Mutations in a minibinder designed against an ECF-subfamily RNA polymerase sigma-70 factor

The target was RNA polymerase sigma-70 factor (ECF subfamily) from Hyphomicrobiales.

Target sequence: MLTRTRFAERLARHQQRLYGYAVAITGDRERARDLLHDCVERAAGARKSPADDPAFRAWLFTIMRNLWIDQVRADRRHSLATETLGDARPDMPVSLETTMVNTFAVRQAFERLSHDHREVLALVDISGFSYQEAADLLSVPRGTVMSRISRAREALARLLADDEPTVVPFSRAPRKV

Starting minibinder sequence: SSMEDGFDNKLAILLIPYHKKNGKKASKKIKAFLESLLEIHENDDSEEAKELKKMIREFLEELDQ

Co-folded model of the target and the binder:
Amino acid sequence: MLTRTRFAERLARHQQRLYGYAVAITGDRERARDLLHDCVERAAGARKSPADDPAFRAWLFTIMRNLWIDQVRADRRHSLATETLGDARPDMPVSLETTMVNTFAVRQAFERLSHDHREVLALVDISGFSYQEAADLLSVPRGTVMSRISRAREALARLLADDEPTVVPFSRAPRKV
Amino acid sequence: SSMEDGFDNKLAILLIPYHKKNGKKASKKIKAFLESLLEIHENDDSEEAKELKKMIREFLEELDQ
């Protein structure tokens, strides 16, 4: 039985990877922060948490994934009732600093991947799950994870090729009224 | 450091081995991204940042050959 202090310490060790996963599945940093907050709140309210650290990590990611699936399903029900435009994420204002533009291009390429490609990269390459652990979490065969990760890496590299356009907010200069 | 920096670091760790294994030259976008990470972490002395910077520098040097 862990104290609240030990629970918080265990959570802190996984928080950066958990946030990275949230960014990957939501495609939006503000939604990722909200999802991370909701995940932490759900985990803190649970009566039990796994004692060993690999199981604890998988449990946190499962909570986050289930929260996101439920949110997507709720959004789809509202979309069917109210008809929404495509789900292209509105871009946040992007600084024109060269450093931020360069990191934006790679982040944008990642966000242009299919959902399945983003998710498998986020679990395996970003969060460090084994192929079998990712397969268990995603409820797919291990071979499906292996083929998806190979195709996802290739797709990301293709989106970053020199002749692929980068969509950057075009009118960043301030304009007077 | 920001949680968003951790995500970018993992993308670098993903991209470098992929390009080494496949023998393809890194694009200008990938080179610029990696150079930006060196700049962002210039004053970060953590062991994780040191390992990342070393990996990036070695990769960029290999590309110049």

All structures and changes in binding described here were predicted by computation, and none was measured.

The K29H mutant ranked worse than the starting design, which remained the baseline. In the binder's second helix, K29 had rested against target L160 and formed hydrogen bonds to T166 and the backbone of E164. Histidine kept only the L160 contact, and the neighboring binder residues S27 and K28 no longer lay against target D162. The shorter, stiffer side chain probably could not reach along this target loop as lysine had.

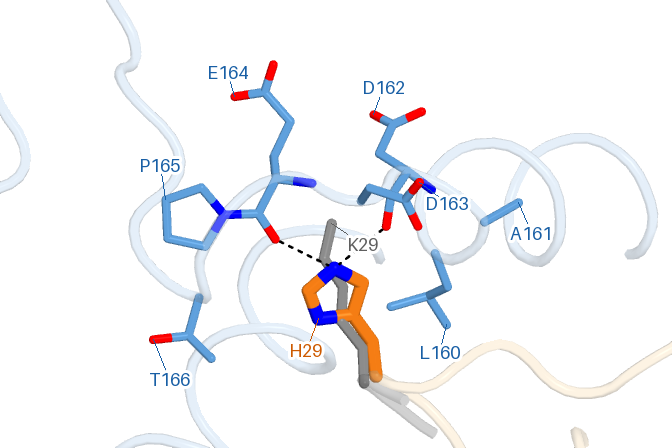
The K29H site beside target residues L160 to T166, with the old side chain in gray, the new one in orange and the target in blue. Dashes in these pictures mark polar contacts in a single prediction; the text follows the consensus of the predictions, so the two can differ.

F33L+E39R was predicted to be severely damaging and was not kept. Both mutations lay in the binder's second helix, where F33 had covered target T103 and V106 and E39 had hydrogen-bonded to target T99. The mutant could not be placed on the target with confidence, so its contacts were unknown. Loss of the aromatic ring, reversal of the charge or both could have been responsible.

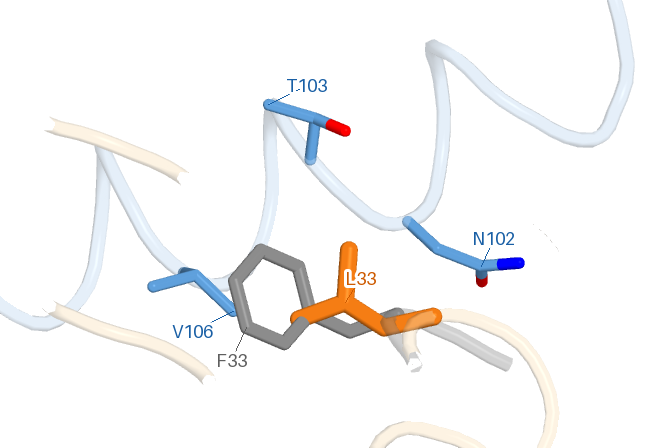
The F33L mutation with target residues N102, T103 and V106.

M3V, near the start of the binder's first helix, left the ranking essentially unchanged and was not adopted. Methionine had touched target Q16 and Y19, whereas the shorter valine reached only Y19. The contact between this position and Q16 therefore appeared to contribute little.

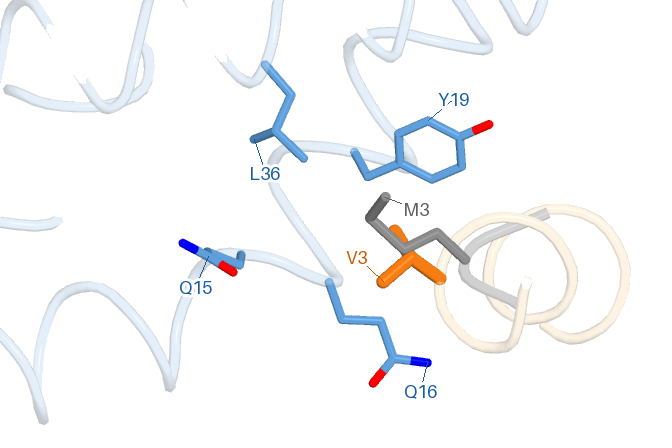
The M3V mutation with target residues Q15, Q16, Y19 and L36.

D8E was predicted to be advantageous and became the new baseline. Aspartate and glutamate at this first-helix position both formed a salt bridge with target R107. In the mutant, binder F7 also came against R107, while the contacts of binder M3 with target Q16 and binder L14 with target L121 were lost, as was the salt bridge from binder E4 to target R29. The extra methylene may have let the acid meet the arginine with better geometry, although these mixed changes did not clearly explain the gain.

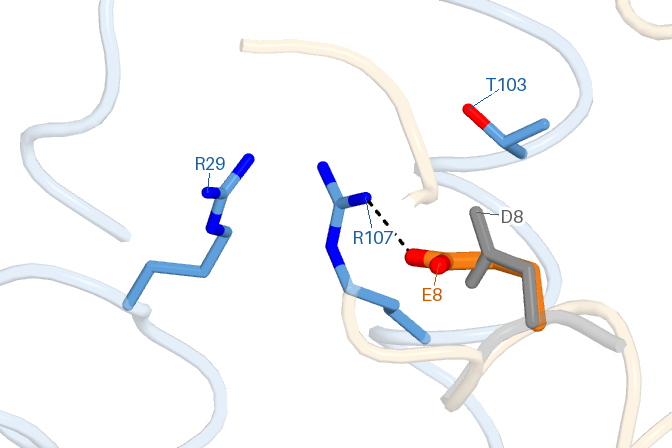
The D8E mutation with target residues R29, T103 and R107.

L14R ranked far worse than the D8E baseline and was discarded. In the binder's first helix, L14 had lain against target D125 and R153, and with arginine in its place no reliable complex was obtained. Although D125 offered a possible charge partner, the mutation put a long, positive side chain next to R153 and near the nonpolar target residues L121 and L156. Charge repulsion and the loss of hydrophobic contact were both plausible causes.

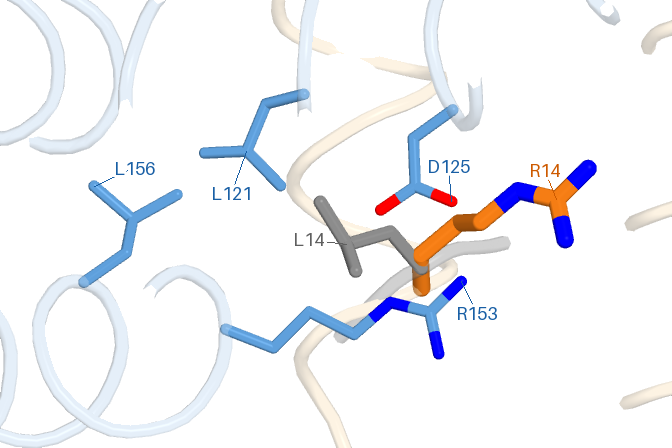
The L14R mutation with target residues L121, D125, R153 and L156.

A large predicted loss also followed F33V, and the baseline was retained. The ring of binder F33 had spanned target T103 and V106, but the valine mutant had no well-defined position on the target. Valine is much smaller than phenylalanine and less favorable in a helix, so it probably left this surface poorly covered. The result showed that a change at position 33 alone could disrupt the modelled complex, though it did not settle the role of E39R in the earlier double mutant.

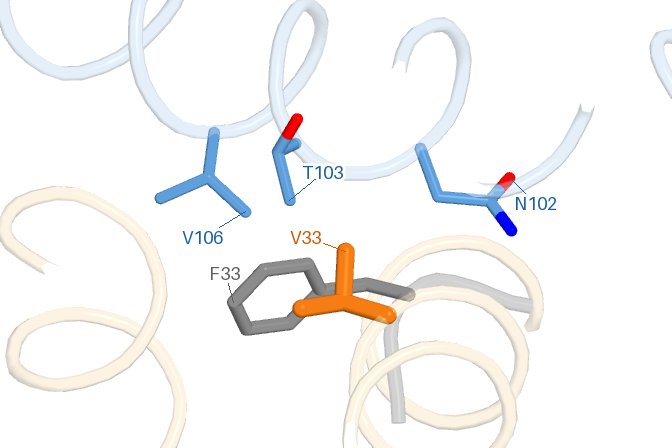
The F33V mutation with target residues N102, T103 and V106.

The double mutant G6Y+L11I ranked better, and both first-helix mutations were carried forward with D8E. Binder G6 had made no consistent contact, whereas tyrosine lay against target Q16, R17, G20 and I126 and hydrogen-bonded to the I126 backbone. Isoleucine at position 11 preserved the leucine's contacts with target V106 and F110 and added I126. Elsewhere, binder M3 regained target Q16, while binder K29 lost its hydrogen bond to target T166 and binder A32 drew back from target N102. Fuller coverage around I126 may have helped, as may removing a flexible glycine from a helix, but neither mutation could be credited separately.

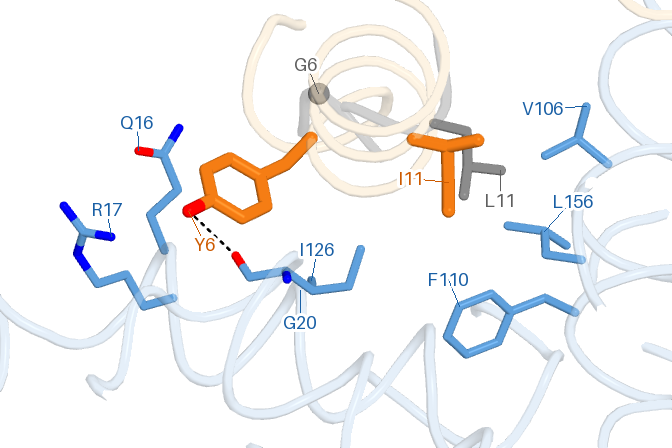
The G6Y and L11I mutations with target residues Q16, R17, G20, V106, F110, I126 and L156.

E58D was predicted to be tolerated, with no advantage over the new baseline, and was not retained. The position lay in the binder's third helix, and neither acid made lasting contact with the target. The hydrogen bond from binder K29 to target T166 reappeared without improving the ranking, which suggested that this bond mattered little by itself.

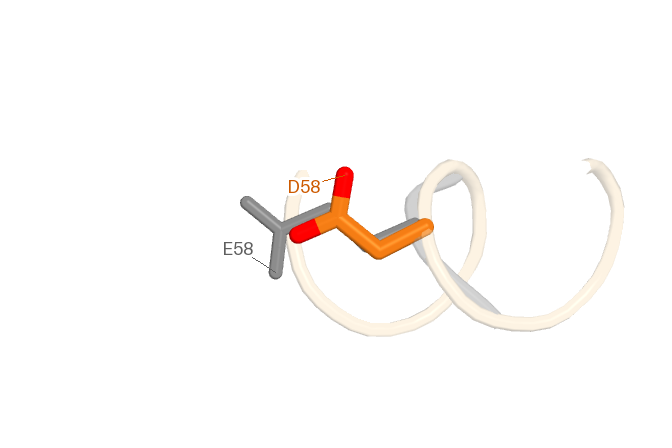
The E58D mutation, with no target residue near enough to be drawn.

The A32K mutant ranked level with the baseline, which stayed in place. Alanine at this second-helix position had only grazed target N102, and lysine did no more despite its length and charge. Binder K29 again recovered its bond to target T166. The lysine presumably pointed mostly toward solvent.

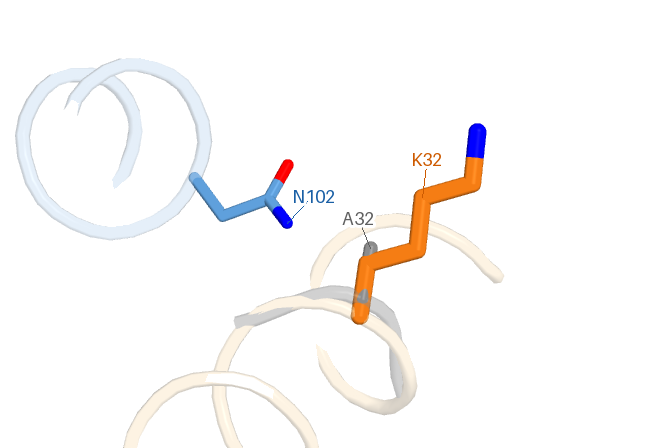
The A32K mutation with target residue N102.

A32Y was likewise predicted to be neutral and was not taken forward. Tyrosine made fuller contact with target N102 than alanine had, binder S27 came against target D162, and the bond between binder K29 and target T166 was present. These additions brought no clear benefit. Position 32 thus behaved as a rim position that accepted small, charged and aromatic side chains alike.

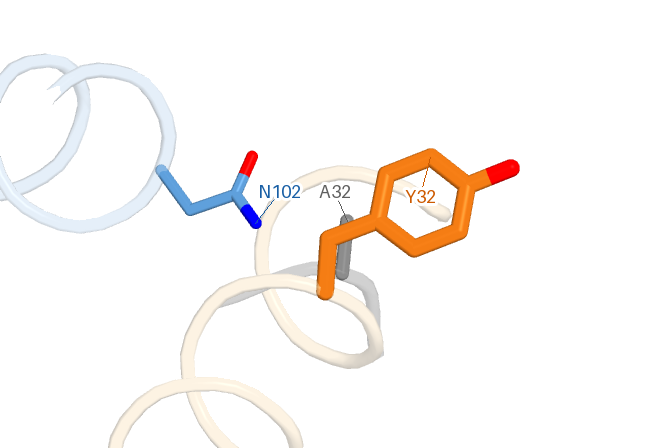
The A32Y mutation with target residue N102.

For F7A the prediction was strongly damaging, and the mutation was rejected. From the binder's first helix, F7 had reached into a largely nonpolar site formed by target V23, A24, R107, F110 and I126. Alanine retained only V23, and binder I11 also lost its contact with I126. A new contact between binder A32 and target N102 did not compensate. Removing the ring probably left a cavity where several target helices came together.

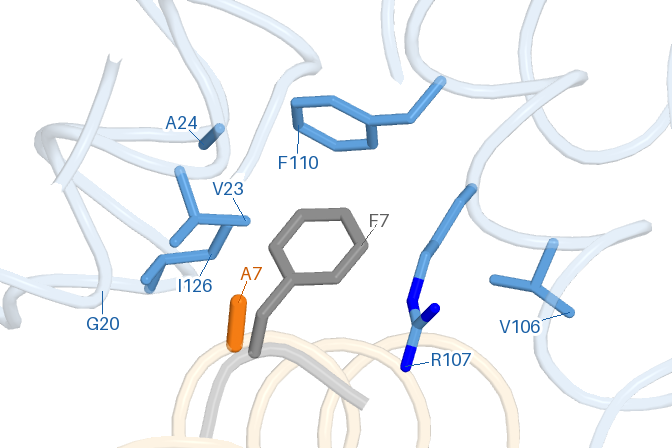
The F7A mutation with target residues G20, V23, A24, V106, R107, F110 and I126.

Shortening the acid at binder position 39 with E39D made no appreciable difference to the ranking, so glutamate was kept. E39 had hydrogen-bonded to target T99, but aspartate only brushed that residue, and the adjacent binder I40 lost its own T99 contact. These interactions at the far end of the second helix appeared to be dispensable, at least while the negative charge was preserved.

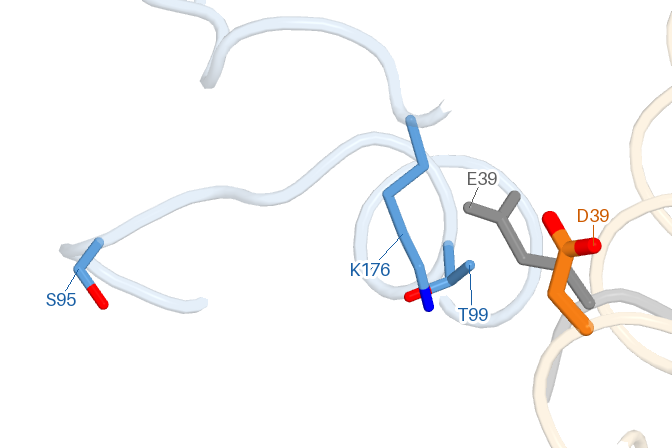
The E39D mutation with target residues S95, T99 and K176.

F33M ranked worse and did not replace the baseline. Methionine maintained the phenylalanine's contact with target V106 but not that with T103. New contacts from binder S27, K29 and A32 to target D162, A105 and N102, respectively, did not make up the difference. The loss was smaller than the one seen with valine, consistent with a long nonpolar chain substituting in part for a broad, flat ring.

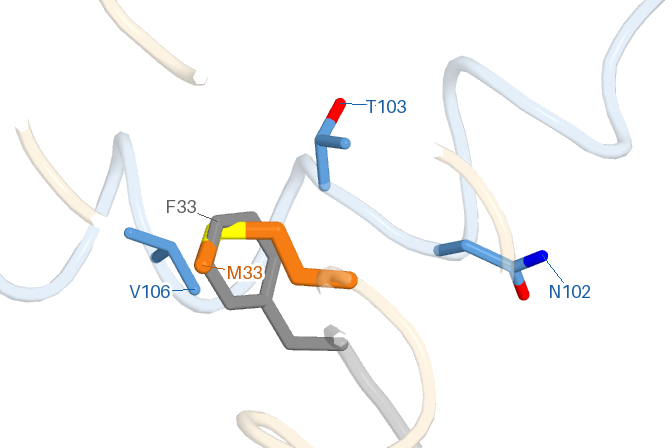
The F33M mutation with target residues N102, T103 and V106.

Y6I was predicted to be tolerated but offered no gain, and tyrosine stayed in the baseline. Binder Y6 had contacted target Q16, R17, G20 and I126, whereas isoleucine leaned against Q16 and Y19 and could not form the hydrogen bond to the I126 backbone. Neither the aromatic ring nor that bond therefore seemed essential. Any benefit from position 6 may have come simply from having a substantial side chain in place of glycine.

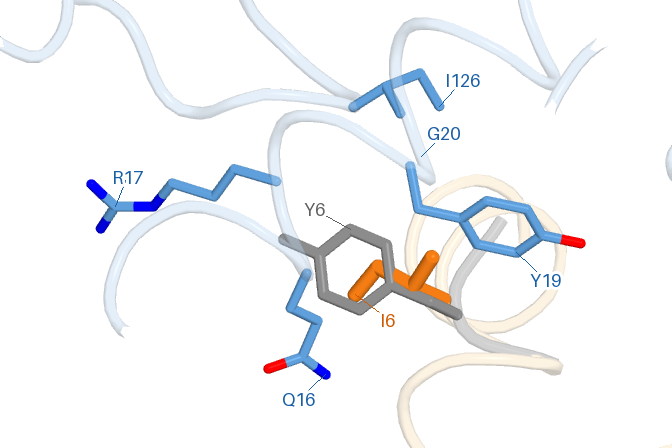
The Y6I mutation with target residues Q16, R17, Y19, G20 and I126.

The K10Y mutant fell far below the baseline in the ranking and was dropped. Lysine and tyrosine at this first-helix position both touched target I126. In the mutant, however, binder Y6 lost its hydrogen bond to the I126 backbone and binder I11 lost contact with the same residue. The rigid ring may have crowded its neighbors, and the mutation also removed a positive charge near target D125. Since Y6I had given up the same hydrogen bond without penalty, the contact changes did not fully account for so large an effect.

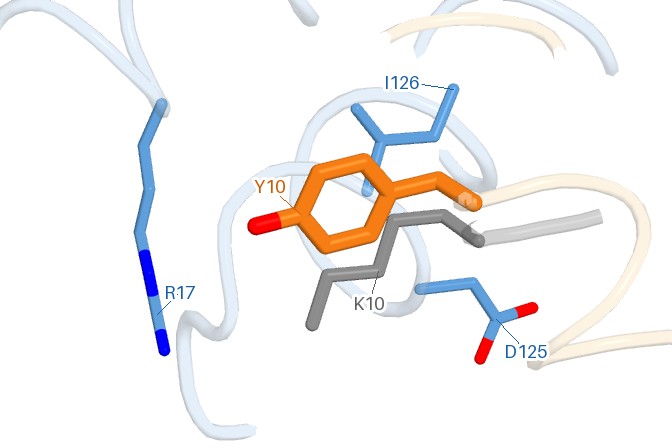
The K10Y mutation with target residues R17, D125 and I126.

With M3I the ranking was about the same, and the baseline was left unchanged. Isoleucine reproduced the contacts of binder M3 with target Q16 and Y19, and binder K29 once more bonded to target T166. Together with M3V, this indicated that the position accepted nonpolar side chains of differing length and branching.

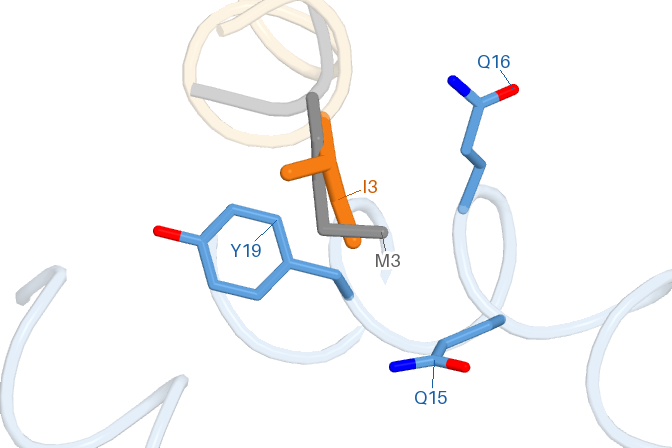
The M3I mutation with target residues Q15, Q16 and Y19.

P17N was predicted to be advantageous and was adopted. Neither proline nor asparagine at this first-helix position made a persistent contact with the target. Nevertheless, binder I11 gained a contact with target L156, and binder L14 regained target L121. Proline lacks a backbone amide hydrogen and tends to bend a helix, so its replacement may have allowed the helix to seat these nonpolar residues more closely.

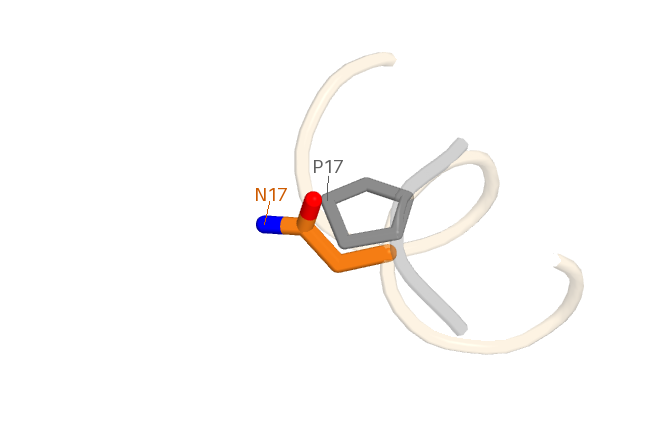
The P17N mutation, with no target residue close enough to be shown.

The best design overall was G6Y+D8E+L11I+P17N, which ranked far better than the starting design and had a confidently predicted interface.

Final minibinder sequence: SSMEDYFENKIAILLINYHKKNGKKASKKIKAFLESLLEIHENDDSEEAKELKKMIREFLEELDQ

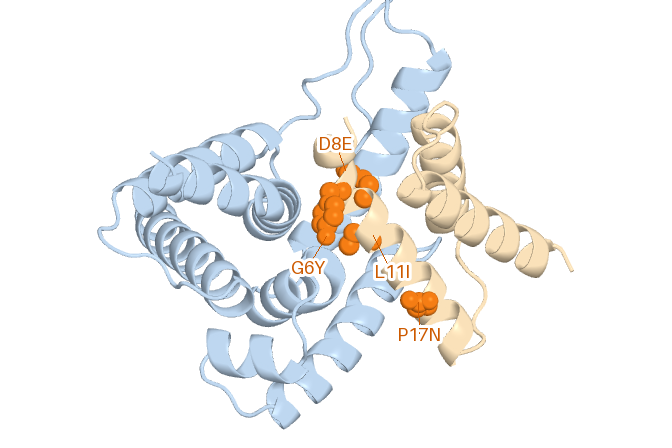
The final complex, with the target in pale blue, the binder in pale orange and the side chains that differ from the start as orange spheres.

Overall, the predictions favored a binder with a well-fitted nonpolar face on its first two helices. Phenylalanine was preferred at binder position 7, against target V23, A24, R107, F110 and I126, and at position 33, over target T103 and V106. Between them, binder I11 and L14 covered target V106, F110, L121, I126 and L156, and position 14 favored leucine over arginine. Binder L15, Y18 and I30 extended the interface along target R153 to L160, but were not mutated.

Around this core, the predictions favored long, flexible charged side chains: lysine at binder positions 10 and 29 and glutamate at position 8. In the final model E8 paired with target R29 rather than R107, suggesting that it could serve either arginine. Tyrosine and isoleucine ranked alike at position 6, and asparagine was preferred to proline at position 17. Positions 3, 32 and 58 tolerated the substitutions tried, and position 39 accepted either acid. The changes to avoid, by these predictions, were shrinking F7 or F33, placing arginine at position 14, and replacing K10 with tyrosine or K29 with histidine.